Designing a small binder for a Myxococcales Hpt domain

How can a small protein grip a mostly helical surface where greasy side chains lie among polar and charged ones? Covering nonpolar groups is favorable, but any polar group buried with them gives up water and needs a new partner. That is the problem posed by this site on an Hpt domain-containing protein from a Myxococcales bacterium.

Target sequence: MYRQNPAIMRLRAAYWASLPRKLDSIEVHCLAARSTAESLIQAVREVGQVKGTAGTIGFPDVAEVMSRLEAALIAYSTGERSWTEIEEALATARITVTSPRSKRRS

Starting binder, 70 residues: SAFIEELLALAERRFPGSNRALVMYVIEHYAKRKGVRPEDLTEADRREIADIIEELLEALKERARRRRAQ

Modelled complex:
Amino acid sequence: MYRQNPAIMRLRAAYWASLPRKLDSIEVHCLAARSTAESLIQAVREVGQVKGTAGTIGFPDVAEVMSRLEAALIAYSTGERSWTEIEEALATARITVTSPRSKRRS
Amino acid sequence: SAFIEELLALAERRFPGSNRALVMYVIEHYAKRKGVRPEDLTEADRREIADIIEELLEALKERARRRRAQ
Repeated sequence: MYRQNPAIMRLRAAYWASLPRKLDSIEVHCLAARSTAESLIQAVREVGQVKGTAGTIGFPDVAEVMSRLEAALIAYSTGERSWTEIEEALATARITVTSPRSKRRS
Repeated sequence: SAFIEELLALAERRFPGSNRALVMYVIEHYAKRKGVRPEDLTEADRREIADIIEELLEALKERARRRRAQ
């Protein structure tokens, strides 16, 4: 960011506060994805939305963990990787969205 | 709506990609903060939202440029 904008700072703070709920929804769909294709599609969609929005708003660490989770979901859908990789990616995502705010701007 | 489509076109010109989730987040956040529905946003509000989106995408473009230069 080349200049401070209070409106952007507020947008960023509100988005950060929303991330635990967004991850809760993603987890529900990830768990159901083992049983239904619709849940897998929804999980990938929600992960992609967070990946793109977080990256643009200024949370590249969130975008990175969502990219990893997205890749794990896709690889699981093709049989290339196990459920364990999705579990690991979800755990990493949870740590990332609950970390102190100073790290998410780097 | 014509406003949303205009913002999506603006965002695509600045940084091609999937920008719908971002545009909708900014509109909804701004409207909620003003205490109005998105359809009741004034022309001044709409210009401010467009400016916010442009600033966000310009910052993203600059970050991408720096990463390629490394």

All structures and binding changes here are computed, and none is confirmed by measurement. Each design alters the parent sequence, meaning the best binder so far. Residues belong to the binder unless marked as the target's.

Design 1. V26, in the second helix, rests against target L11. Is V26->A a gain, a loss or a wash? Result: A large predicted loss, with no reliable placement of the binder. Alanine probably leaves too little side chain to cover the leucine. The parent stays.

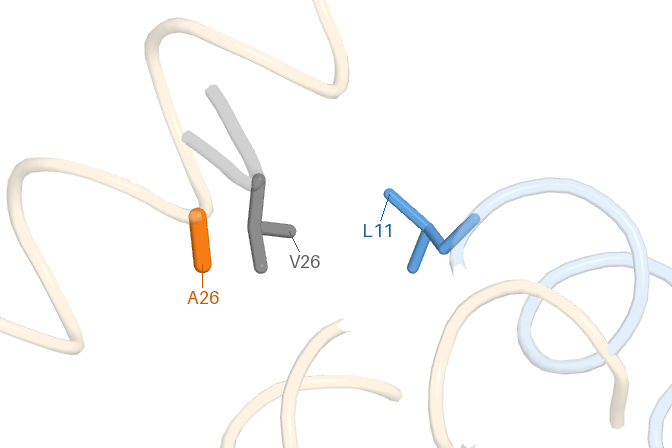
V26->A overlaid near target L11, with the old side chain gray, the new one orange and target residues blue. These views use one predicted model apiece and draw its polar contacts as dashes; the text follows the consensus of the predictions, so the two can differ.

Design 2. A21, in the second helix, touches target Q49, while A59 and E62, in the third, make no lasting contact. Are A21->G, A59->V and E62->N worth making? Result: Probably not; binding is predicted to fall sharply. V59 reaches target Y2, but G21 only grazes target T53, and L22 loses target I57. Glycine may loosen the helix, though the changes cannot be judged separately.

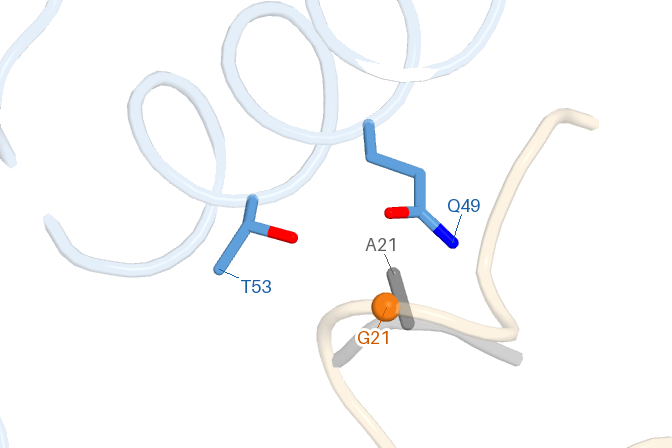
A21->G beside target Q49 and T53.

Design 3. What happens to affinity when A21->F alone replaces the methyl group touching target Q49? Result: Predicted affinity falls. The ring still meets that glutamine and finds no new partner, suggesting that bulk is a poor fit here.

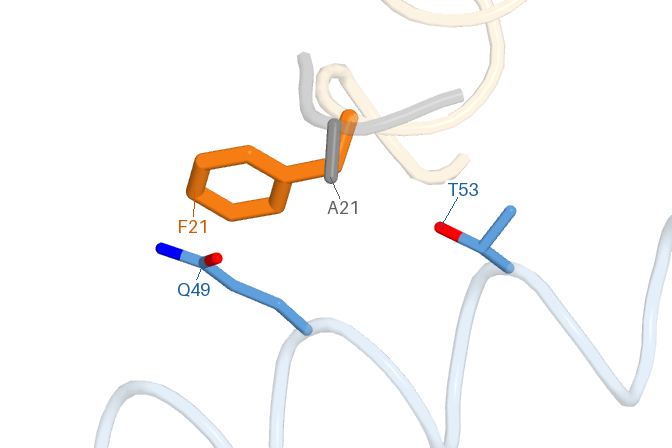
A21->F beside target Q49 and T53.

Design 4. L22 lies against target T56 and I57, H29 against target L11, and E55 hydrogen-bonds to target N5 while touching target I8. Do L22->Q, H29->F and E55->N make a weaker binder? Result: Yes, much weaker in the prediction. The binder sits differently, and none of the new residues holds a contact. Polar glutamine in a greasy spot is one plausible cause.

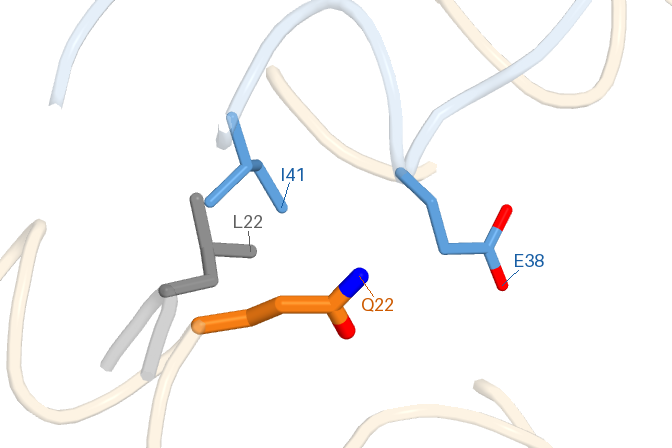
L22->Q in an overlay of the two binders, with target E38 and I41.

Design 5. A21 touches target Q49, and R66, in the third helix, has no regular partner. Do A21->N and R66->F give a gain, a loss or a wash? Result: A large computed loss. N21 keeps the glutamine contact, F66 finds nothing, and L22 slips off target I57. Asparagine's poor fit to helices may contribute.

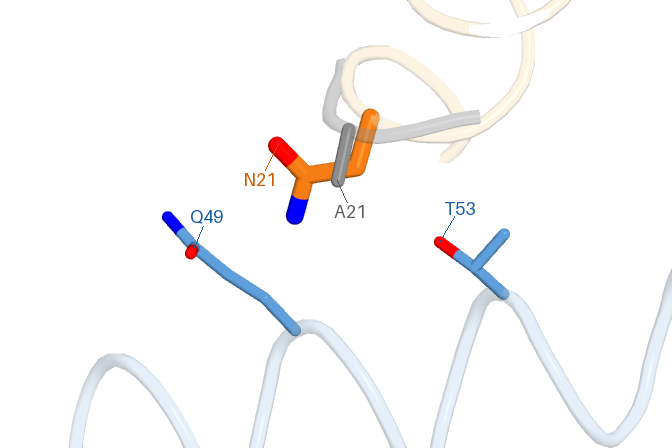
A21->N beside target Q49 and T53.

Design 6. R63, in the third helix, hydrogen-bonds to the backbone of target G55 and T56. Is R63->H worthwhile? Result: Probably not; weaker binding is expected. Histidine merely brushes target P60, and L22 loses target I57. The shorter side chain apparently cannot reach the backbone oxygens.

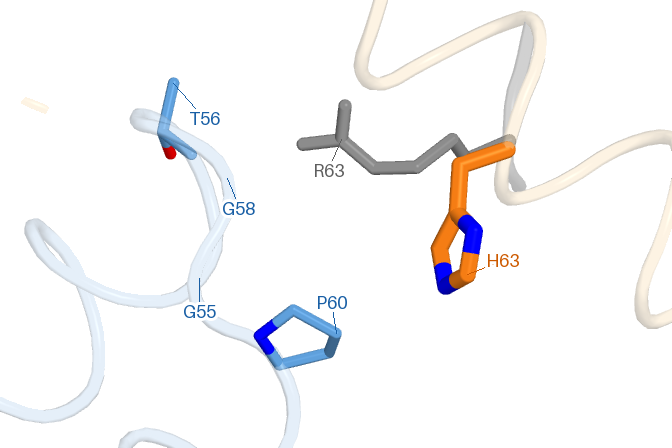
R63->H with target G55, T56, G58 and P60.

Design 7. A21 meets target Q49, while A59 has no persistent contact. How does affinity respond to A21->Q with A59->F? Result: Predicted affinity drops steeply, and the binder has no dependable position. Enlarging either alanine could crowd the interface. The starting sequence remains the parent.

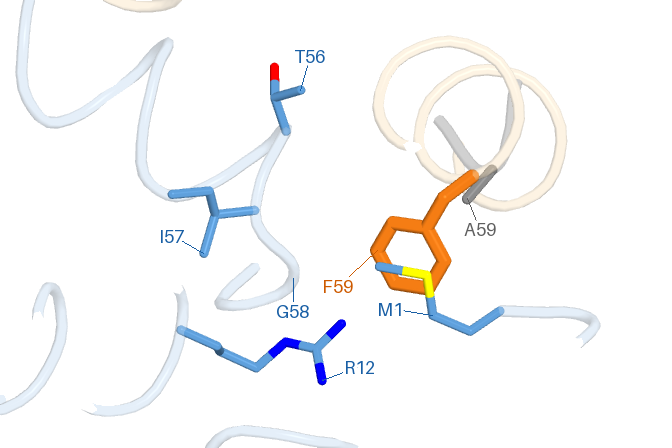
A59->F overlaid near target M1, R12, T56, I57 and G58.

Design 8. L22, in the second helix, covers target T56 and I57. Does L22->F weaken binding? Result: No, it is predicted to strengthen it. F22 keeps those partners, also lies against target T53, and hydrogen-bonds to that threonine through backbone. The broad ring probably covers the threonine methyl groups and the isoleucine more fully. This becomes the parent sequence.

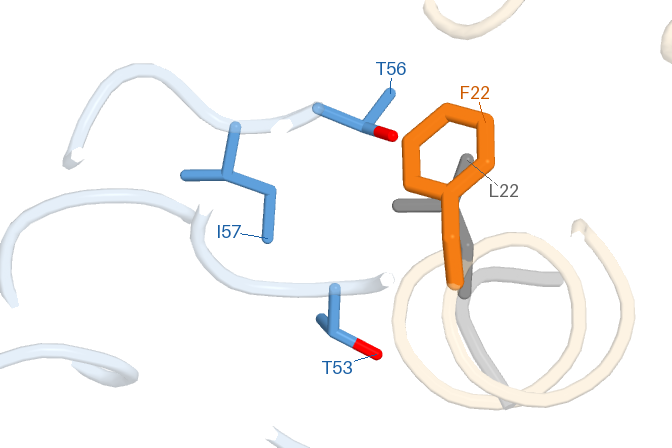
L22->F with target T53, T56 and I57.

Design 9. A21 touches target Q49, F22 spans target T53, T56 and I57, and V26 now just grazes target L11. Are A21->L, F22->L and V26->I together a gain, a loss or a wash? Result: A large predicted loss, with no trustworthy arrangement of the complex. Giving up the ring probably costs something, and the larger neighbors may add crowding.

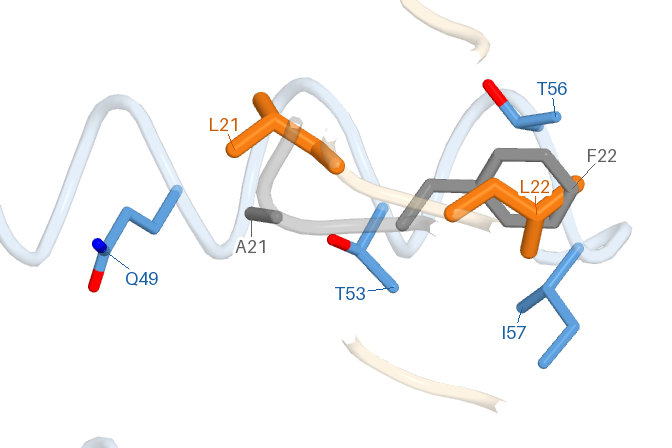
F22->L and A21->L with target Q49, T53, T56 and I57.

Design 10. R63 still bonds to the backbone of target G55 and T56. Is R63->M worth trying? Result: Probably not; binding is predicted to decline. Methionine holds no contact, the binder shifts, and F22 loses target I57. Taken with the histidine, this suggests that the position needs both reach and hydrogen-bond donors.

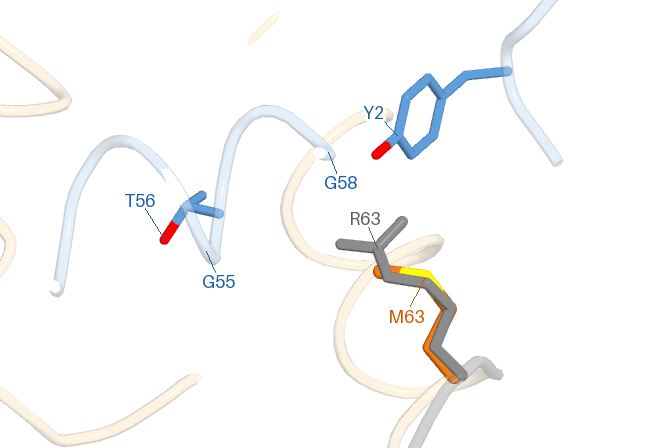
R63->M with target Y2, G55, T56 and G58.

Design 11. A21 sits by target Q49, and Y25, in the second helix, lies against target L11 and Y15 and hydrogen-bonds to their backbone. What do A21->H and Y25->L do to affinity? Result: Predicted affinity falls heavily, and the binder cannot be placed with confidence. Added bulk at 21 or loss of the ring at 25 could be responsible.

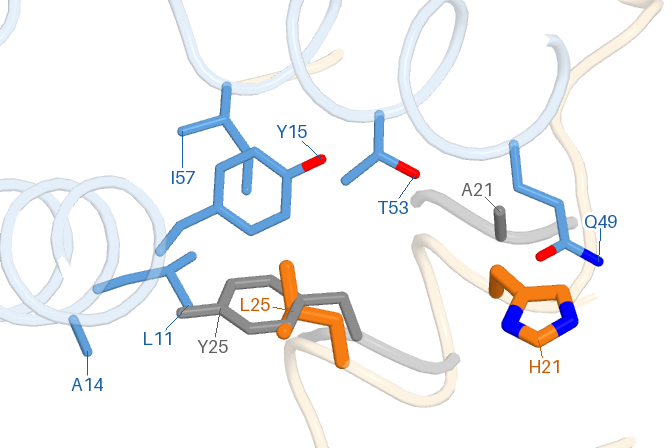
Y25->L and A21->H with target L11, A14, Y15, Q49, T53 and I57.

Design 12. R14, in the first helix, has no regular target partner, while R33, in the second, presses against the like-charged target R10. Do R14->L and R33->E make a weaker binder? Result: No, a stronger one in the model. E33 forms a salt bridge with target R10, L14 makes no contact, and I52 leaves target A7. Turning repulsion into attraction is the likely reason, although neither change is tested alone. Both join the parent sequence.

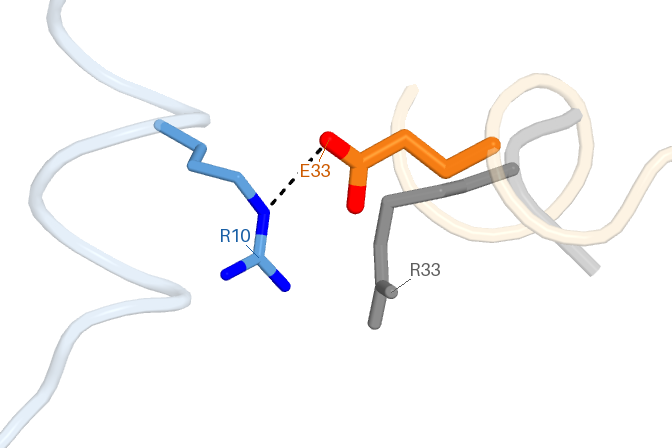
R33->E beside target R10.

Design 13. S18 lies in a loop and has no lasting contact with the target. Is S18->A a gain, a loss or a wash? Result: A predicted loss. Alanine makes no contact either, and N19 newly touches target G52, so the contacts do not explain it. Serine's hydroxyl may help shape the loop.

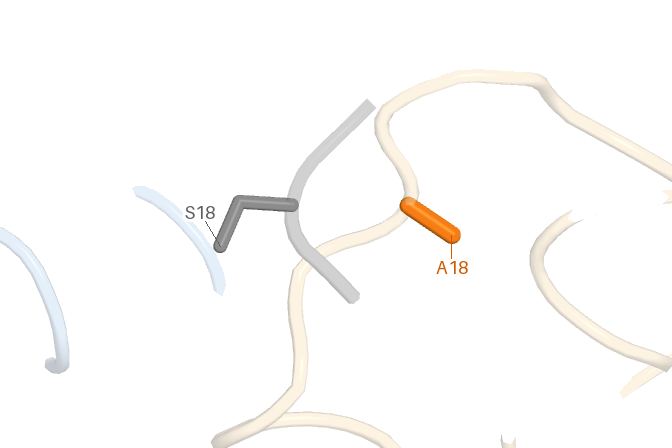
S18->A, with no target residue close enough to draw.

Design 14. Y25 touches target L11, Y15 and I57 and bonds to the backbone of the first two. P38, in a loop, has no partner, and E55, in the third helix, bonds to target N5 and touches target I8. Are Y25->F, P38->I and E55->I worth it? Result: Probably, yes; a gain is predicted. The hydrogen bonds go, but F25 adds target A14, I55 lies against target Y2 and I8, and L56 also reaches target Y2. I38 makes no contact. Wider nonpolar burial may outweigh the lost bonds, though no single change can be credited. All three enter the parent sequence.

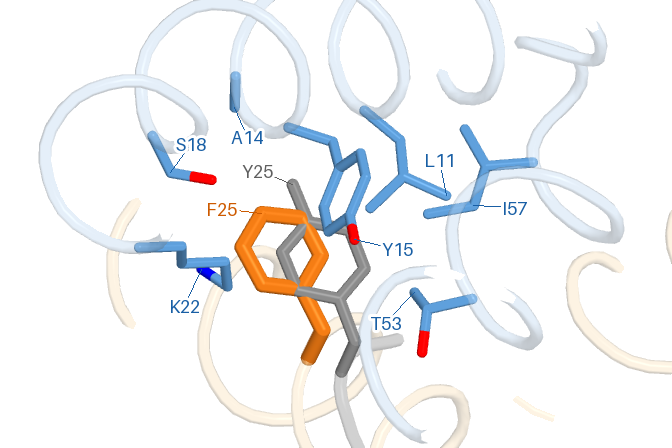
Y25->F with target L11, A14, Y15, S18, K22, T53 and I57.

Design 15. E33 pairs with target R10, A59 now touches target Y2, and R63 bonds to the backbone of target G55. What happens to affinity with E33->Q, A59->V and R63->A? Result: Predicted affinity falls sharply. The binder settles differently, with Q33 by target G55, V59 against target A14, Y15 and S18, and A63 skimming target A14. Removing the salt bridge and backbone bond together may cost it its orientation.

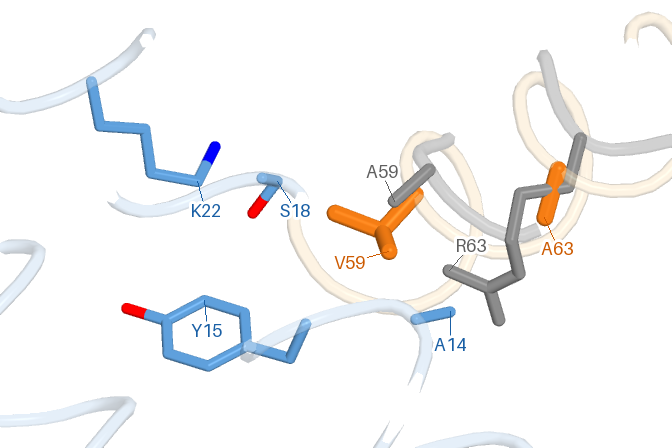
A59->V and R63->A in an overlay of the two binders, with target A14, Y15, S18 and K22.

Design 16. H29, in the second helix, rests on target L11. Does H29->F weaken binding? Result: Not weaker, just about equivalent in the prediction. F29 also reaches target R10 and A14, but F25 loses target I57, so the effects may cancel. The parent keeps its histidine.

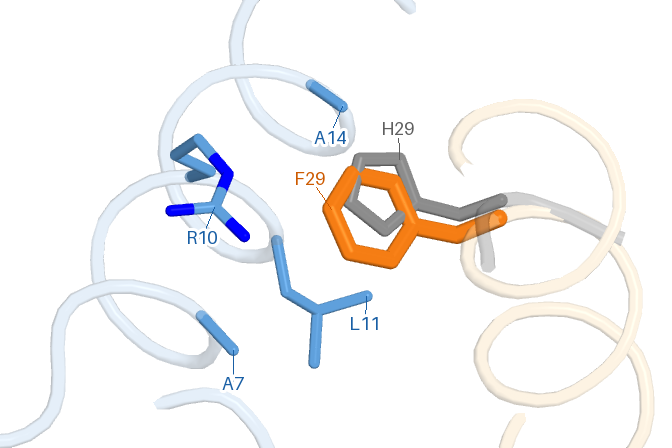
H29->F with target A7, R10, L11 and A14.

The best binder overall is design 14, which carries R14->L, L22->F, Y25->F, R33->E, P38->I and E55->I. It is predicted to bind far better than the start, with a confidently modelled interface.

Final sequence: SAFIEELLALAERLFPGSNRAFVMFVIEHYAKEKGVRIEDLTEADRREIADIIEILLEALKERARRRRAQ

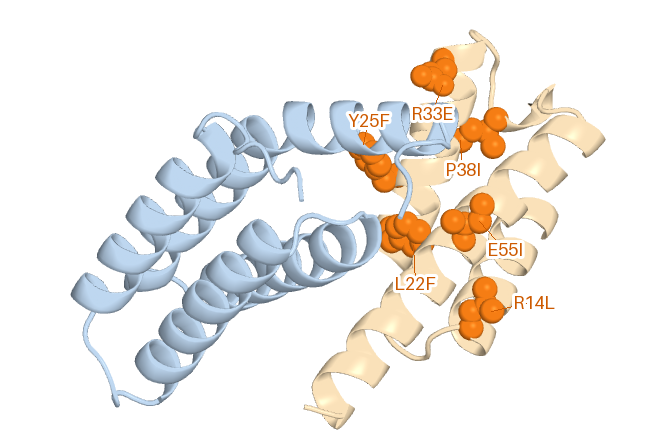
The final complex, with the target pale blue, the binder pale orange and side chains that differ from the start as orange spheres.

What does this target want from a binder? The predictions favor a nonpolar center presented by the second helix: phenylalanine at 22 over target T53, T56 and I57, a ring at 25 against target L11, A14, Y15 and I57, and valine at 26 on target L11. Histidine and phenylalanine serve about equally at 29. In the best design, the third helix extends this surface, with I52, I55, L56 and A59 around target Y2 and I8, and L57 and L60 against target T56.

For the polar contacts, the predictions favor arginine at 63 to bond with the target's backbone at G55, and probably glutamate at 33 facing target R10. They favor keeping alanine at 21, where every replacement fares worse, though only phenylalanine is tested alone, and serine at 18. They argue against shrinking V26, replacing R63 with a side chain that cannot make its bond, and, less certainly, enlarging A59 or placing a positive charge beside target R10.